# A minibinder against a Roseibium DUF4087 domain-containing protein

Target sequence: MDGNWKIFRAAGLSVFLTGALGSGWAAAAETRCGWIQNPTPGNWWFTDADETWTIRTQGTPWEPLGMDRIGDISAGDYRKSNGNYGYGCACAEADTSIYEGEPYITAIHSFTQIPLSRCDSDPALAQ

Starting binder: DISSFYLREFIRLLQEAKRMAESGDATREEKEELFEEFADLFRAAGITNQQQFEQLIRELKENYPEEMDEESVSYLYQIWYRYARRLR

The predicted pose of the binder on its target:
Amino acid sequence: MDGNWKIFRAAGLSVFLTGALGSGWAAAAETRCGWIQNPTPGNWWFTDADETWTIRTQGTPWEPLGMDRIGDISAGDYRKSNGNYGYGCACAEADTSIYEGEPYITAIHSFTQIPLSRCDSDPALAQ
Amino acid sequence: DISSFYLREFIRLLQEAKRMAESGDATREEKEELFEEFADLFRAAGITNQQQFEQLIRELKENYPEEMDEESVSYLYQIWYRYARRLR
């Protein structure tokens, strides 16, 4: 009486957990390196080799999960472009989405500001 | 240097954007038409990269300091990043 029932429980639990972890419509987290840009208050973009991703803008009240992981980029290796506002170079592990044809970062799982030279020397990031 | 004709045209479009925002009654179509006017102006002025766009911002602030308030600078950055995606 134990054979097929135990197999269905184990297989069902394993398939359910694998399905919950390994499938879905959301883009998987990816490590991306590029320019972290904050040229004006409340407006944030991230530019990697693939795209210029919107993190948030003043026009929407929404921000990605984990926005606070970015921190104060002006405290690191940083280039001013508008008063005290500007941009740095960073690597981030993030979720992305395309919404109404526009590219967004929807979650930030990790964020590491790195030397500007890493972005300056990357031909895919030429500004 | 960006020609003074183009600087004046950018200011004109910014003032139109401000009137639309203040009125609160611009349609989606009217907002998209204004974006396309900015896109045409970027193209006509030869602004094709980030450094040229940031030069535009510096020259606008120098020549039109009263018009280039924080909201106007923020708006131009949003318009620029939307336009720049077309260039990739």

All structures and outcomes here were computed by a prediction model, and real binding may differ.

## Helix 4 and the target's strands

Round 1 tried Tyr81Lys, which came out behind the starting design in the prediction. The tyrosine, on binder helix 4, had hydrogen-bonded to target Gln37 and lain against Gln37, Trp45 and Thr52. Lysine kept the hydrogen bond and the Trp45 contact, but the pose shifted. A thin, flexible chain probably covered this surface less well than a ring.

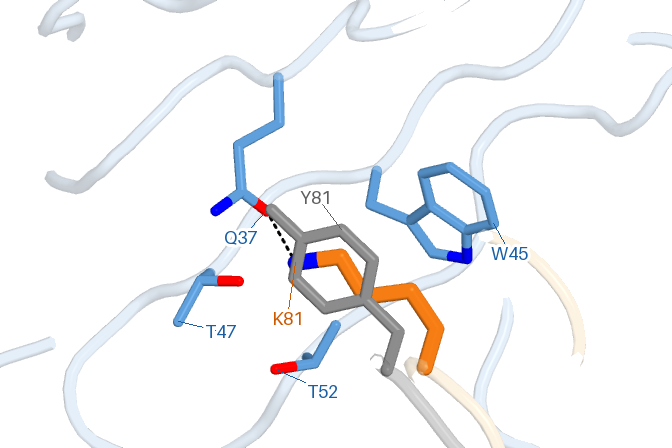
Tyr81Lys beside target Gln37, Trp45, Thr47 and Thr52, with the old side chain gray, the new one orange and target residues blue. Each close-up shows one of several predicted models, with close polar atoms joined by dashes; the discussion ignores those that don't recur across predictions.

In round 2, Glu70Asp + Arg85Val ranked lower than the start. The shorter Asp70 lost touch with target Pro41. Arg85 had formed salt bridges with target Glu51 and Glu102, hydrogen-bonded to Thr54 and the Thr52 backbone, and rested on Pro103, whereas valine only grazed Glu51 and Thr52. Losing that network seemed the likelier cost, though the edits were not separated.

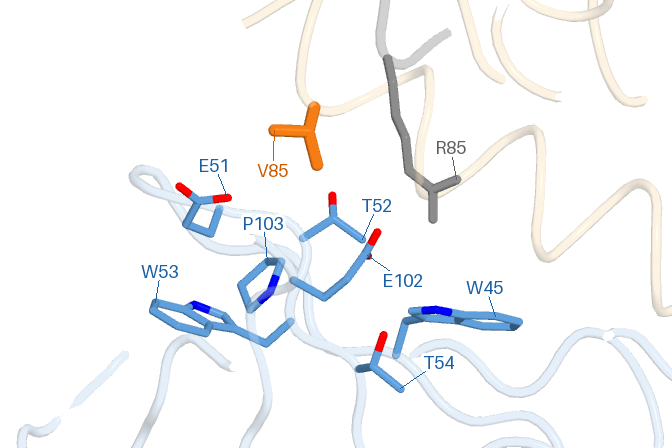
Arg85Val near target Glu51, Thr52, Thr54, Glu102 and Pro103.

Tyr77Val, in round 3, was predicted to be strongly deleterious. Valine still met target Pro39 and added Trp45, but binder Glu70 left Pro41, and binder Gln78 lost its hold on Asn43 and Thr57. Aromatic rings stack well on proline, and this one may have positioned the surrounding helix.

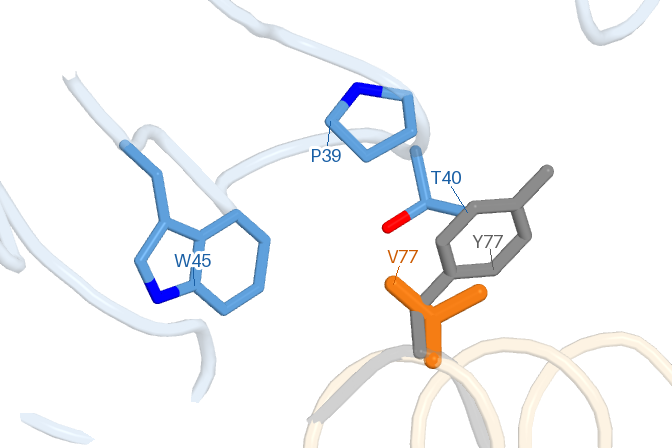
Tyr77Val with target Pro39, Thr40 and Trp45, the old binder laid onto the new pose.

## Helix 3 and the binder's flanks

Round 4 tried Gln50Leu, which came out far ahead in the prediction and became the current lead. On binder helix 3, glutamine had simply rested against target Gln127. Leucine kept that contact, reached Tyr87 and made a backbone-to-backbone hydrogen bond with Gln127. A nonpolar side chain against the tyrosine ring plausibly seated the helix better. Elsewhere, binder Glu54 met target Ser81, binder Arg82 formed a salt bridge with Glu102, and binder Arg85 settled against Glu51.

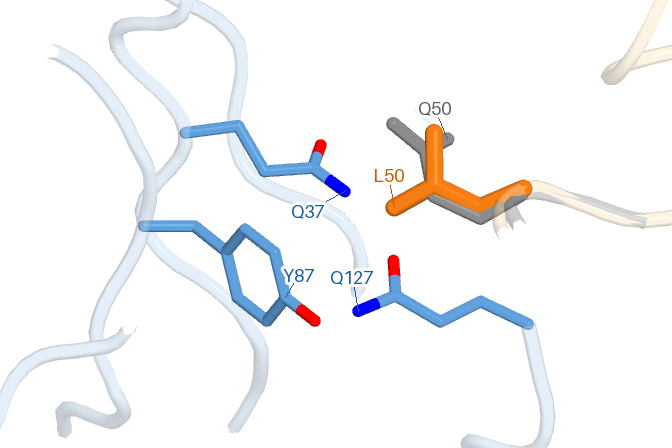
Gln50Leu with target Gln37, Tyr87 and Gln127, the old binder laid onto the new pose.

Arg28Lys + Lys61Arg, in round 5, was predicted to be neutral and was not kept. Both edits preserved positive charge. Binder position 28, on helix 2, still only brushed target Glu100, and position 61, on helix 3, still hydrogen-bonded to Asn82. Binder Glu54 slipped off target Ser81 at no evident cost.

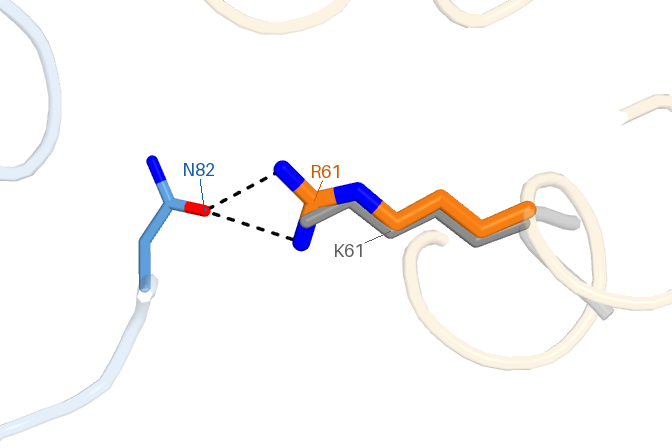
Lys61Arg beside target Asn82.

Round 6, Glu67Ile + Arg88Asp, ranked lower than the current lead. Binder loop position 67 had no lasting target contact either way. The terminal Arg88 had hydrogen-bonded to the backbone of target Asp48 and Ala49, which aspartate did not, and a negative charge probably suited this acidic loop poorly. Binder Leu50 also left target Tyr87.

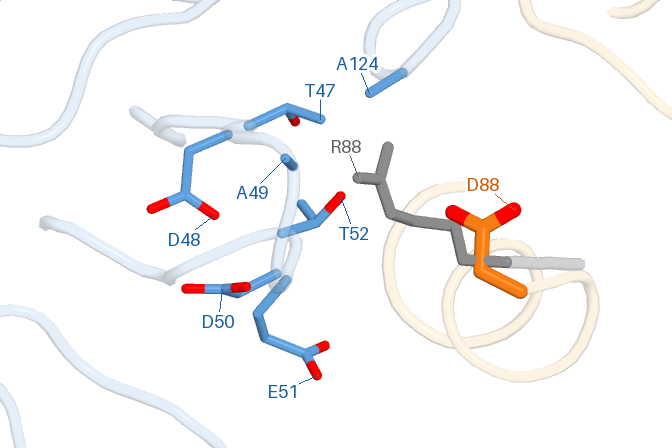
Arg88Asp beside the target stretch from Thr47 to Thr52.

In round 7, Gln51Glu + Glu70Asp was predicted to be severely damaging. Binder position 51, on helix 3, lost its faint touch on target Gln127, Asp70 again missed Pro41, and binder Arg82 lost its salt bridge to Glu102. Added negative charge near an acidic target may have hurt, but the blame could not be divided.

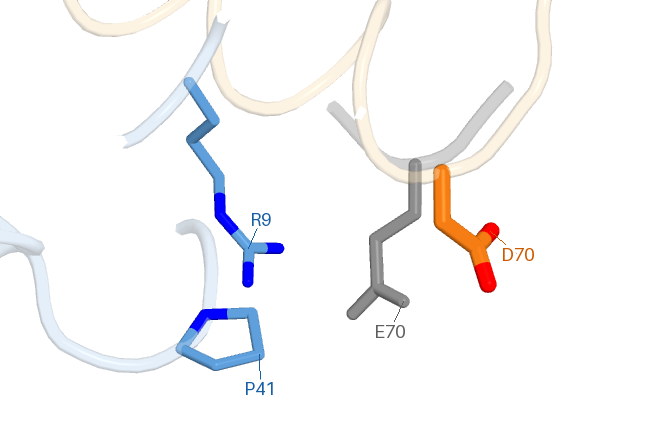
Glu70Asp with target Arg9 and Pro41.

Glu22Lys + Arg88Gly fell far behind in the prediction in round 8. Position 22, on binder helix 1, stayed clear of the target. Glycine had no side chain to reach the backbone of target Asp48 and Ala49, which again implicated Arg88, although an indirect effect of Lys22 remained possible.

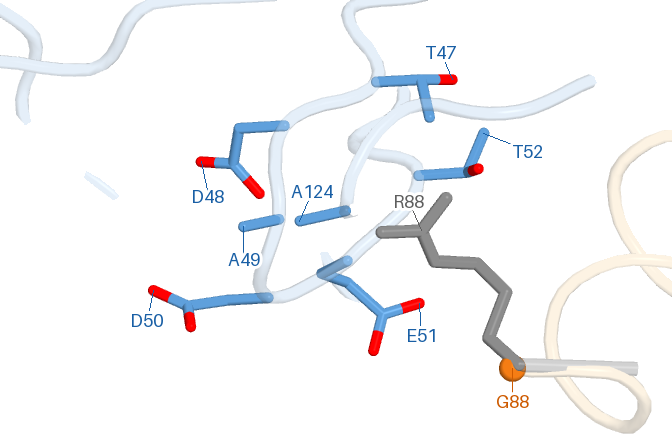
Arg88Gly near target Asp48, Ala49, Asp50 and Glu51.

## The binder's C-terminal end

Round 9 tried Tyr81His, and it ranked much lower. Histidine stayed against target Trp45 and Thr52 but lost both the packing and the hydrogen bond with Gln37. The binder's contacts from Leu50 to Tyr87, Glu54 to Ser81 and Arg82 to Glu102 also went. Taken with the lysine result, this suggested that the site favored a large aromatic ring.

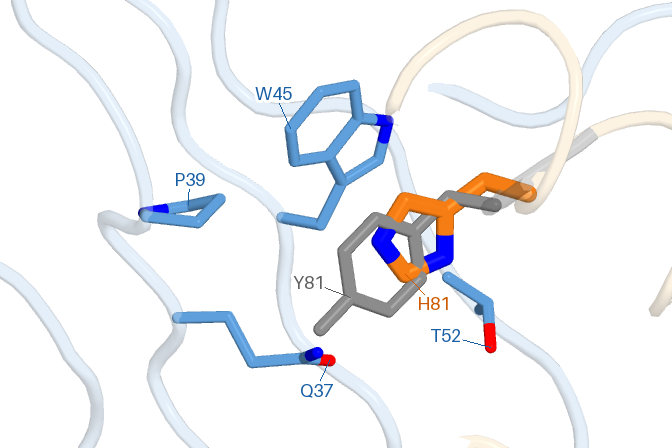
Tyr81His among target Gln37, Pro39, Trp45 and Thr52.

Arg85Gly + Arg88Phe, in round 10, was predicted to be highly deleterious. The salt bridges and hydrogen bonds of both arginines vanished, Gly85 merely skimmed target Glu51, Phe88 hardly reached Ala126, and the pose moved. Neither replacement could pair with carboxylates, and glycine may also have loosened helix 4.

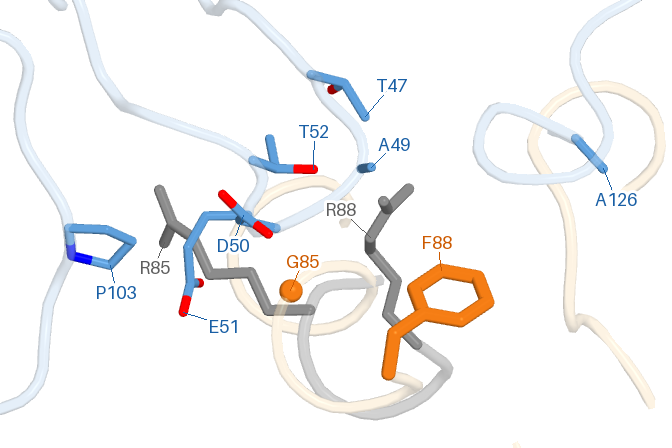
Arg85Gly + Arg88Phe near target Ala49, Glu51, Thr52, Pro103 and Ala126.

## Helix 3 facing Ser81 and Tyr87

In round 11, Glu54Asp came out behind in the prediction. Binder Glu54 had lain against target Ser81, which the shorter aspartate scarcely reached. That contact had been dispensable in round 5, so aspartate's poorer fit in a helix may have mattered too.

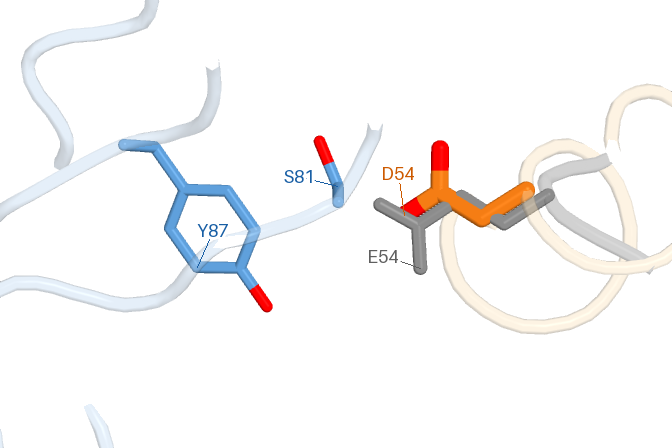
Glu54Asp with target Ser81 and Tyr87.

Round 12, Leu50Val + Ser72Asp, ranked far lower. Valine still touched target Gln127 but lost Tyr87 and the backbone hydrogen bond, while position 72, on binder helix 4, made no steady contact before or after. Valine was probably too short to do leucine's job, though the added charge at 72 could have contributed.

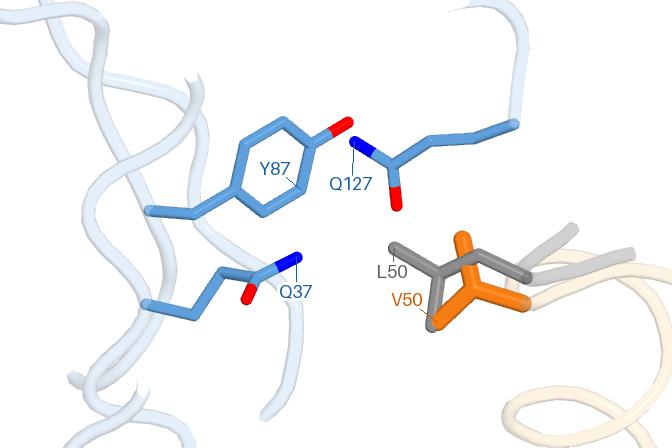
Leu50Val with target Gln37, Tyr87 and Gln127.

## The start of helix 4 and the preceding loop

Val73Leu, in round 13, was predicted to be tolerated, with no gain. In the current lead, binder Val73 only brushed target Thr40 and Asn82. Leucine pressed against Thr40, but binder Ser74 gave up that residue and hydrogen-bonded to Asn43 instead, an apparently even trade.

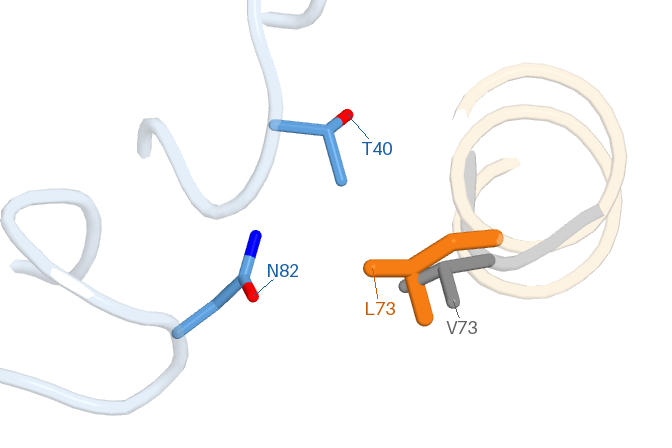
Val73Leu beside target Thr40 and Asn82.

Round 14 tried Asp69Leu, which ranked about level. Neither side chain in this binder loop held on to the target. Binder Glu70 lost target Pro41 without penalty, so that contact alone was unlikely to explain rounds 2 and 7.

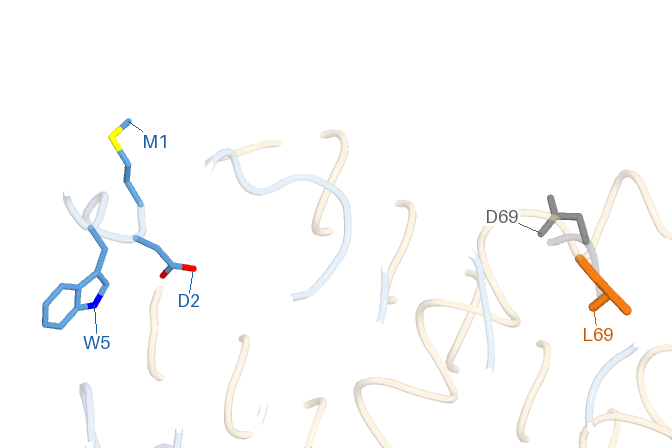
Asp69Leu with target Met1, Asp2 and Trp5.

In round 15, Glu71Asp + Ser72Ala was predicted to be neutral. Binder Asp71 newly leaned on target Trp5 and formed a salt bridge with Arg9, while Ala72 stayed out of contact. Possibly offsetting this, binder Tyr81 left Thr52 and binder Arg82 parted from Glu102.

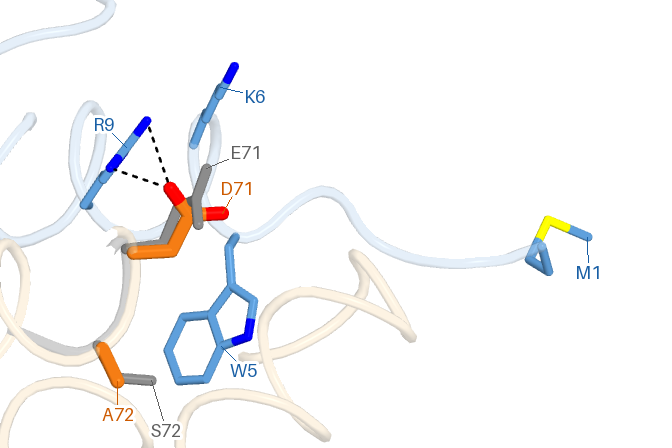
Glu71Asp + Ser72Ala with target Met1, Trp5, Lys6 and Arg9.

Glu66Asp left the ranking essentially unchanged in round 16. This binder loop position kept its charge and engaged the target in neither form. None of these level variants replaced the current lead.

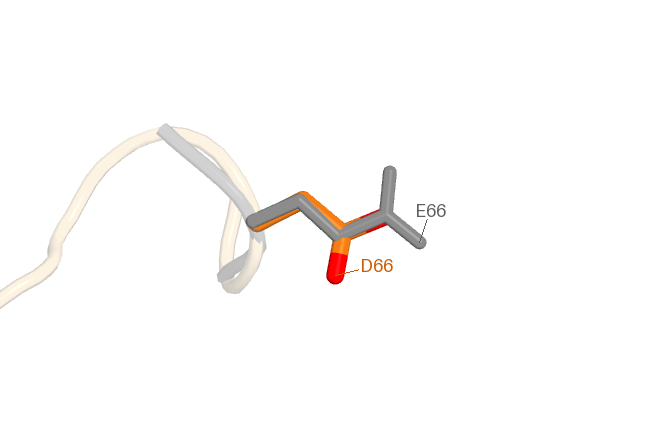
Glu66Asp, with no target residue close enough to be drawn.

## Side chains along helices 4 and 3

Round 17, Ser72Ala + Ala84Lys, was predicted to be beneficial and became the current lead. Position 72 remained out of contact, while Lys84, on binder helix 4, lightly touched target Gln37, Thr47, Thr52 and Gln127, where alanine had made no steady contact. Binder Gln78 now packed against Asn43, and Arg88 against Glu51. However, binder Tyr81 lost Thr52 and its hydrogen bond to Gln37, and Arg85 lost its salt bridge to Glu51. These exchanges did not clearly explain the gain. Lysine's charge may have suited the acidic surface, and alanine favors helices, but neither edit was tried alone.

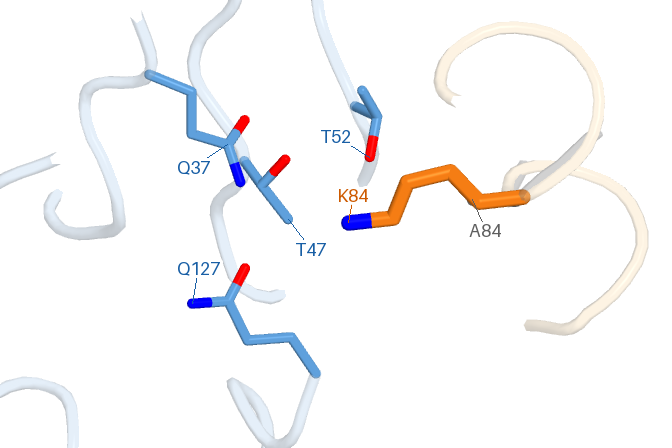
Ala84Lys near target Gln37, Thr47, Thr52 and Gln127.

Glu54Pro, in round 18, was predicted to be very damaging. Binder Glu54 had rested on target Ser81, and with proline the model could not place the binder reliably. Proline lacks the backbone amide hydrogen that a helix needs, so it probably distorted helix 3.

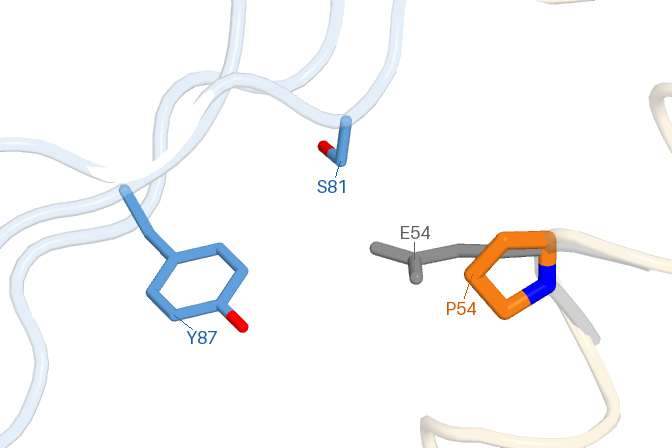
Glu54Pro with target Ser81 and Tyr87, the variant laid onto the earlier design's pose.

## The interface the target favors

The best design, from round 17, carried Gln50Leu + Ser72Ala + Ala84Lys. It ranked far above the start, with a confidently predicted interface.

Final binder: DISSFYLREFIRLLQEAKRMAESGDATREEKEELFEEFADLFRAAGITNLQQFEQLIRELKENYPEEMDEEAVSYLYQIWYRYKRRLR

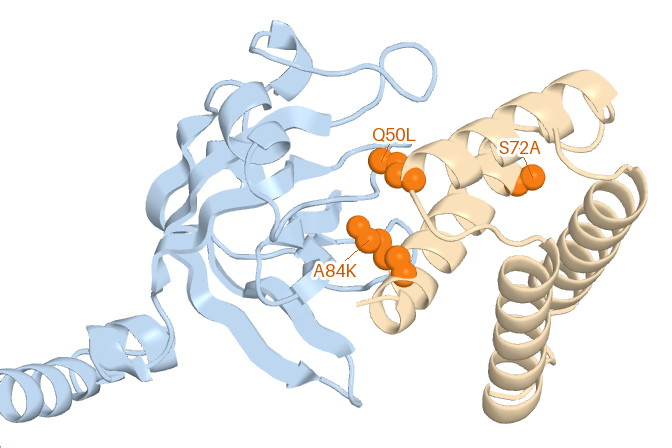
The final complex, with the target pale blue, the binder pale orange and side chains that differ from the start as orange spheres.

The predictions favored a binder with leucine at 50, nonpolar and long enough to reach target Tyr87, and with large aromatics at 77 and 81 covering target Pro39, Gln37 and Trp45. Glutamate was preferred at binder position 54. Binder Ser74 and Gln78, never edited, supplied hydrogen bonds to target Thr40, Gln58 and Asn43, and either lysine or arginine at 61 served for Asn82.

At the binder's C-terminal end, the predictions favored long, positive side chains: Arg82 and Arg85 toward target Glu102, Arg88 toward the backbone of Asp48 and Ala49, and possibly Lys84. Every variant lacking Arg85 or Arg88 ranked lower, though each carried another edit too. Binder positions 66, 69, 71 and 73 accepted the substitutions tried. The predictions argued against shrinking the side chains at 50, 77 or 81, removing the arginines at 85 and 88, and placing aspartate or proline at 54.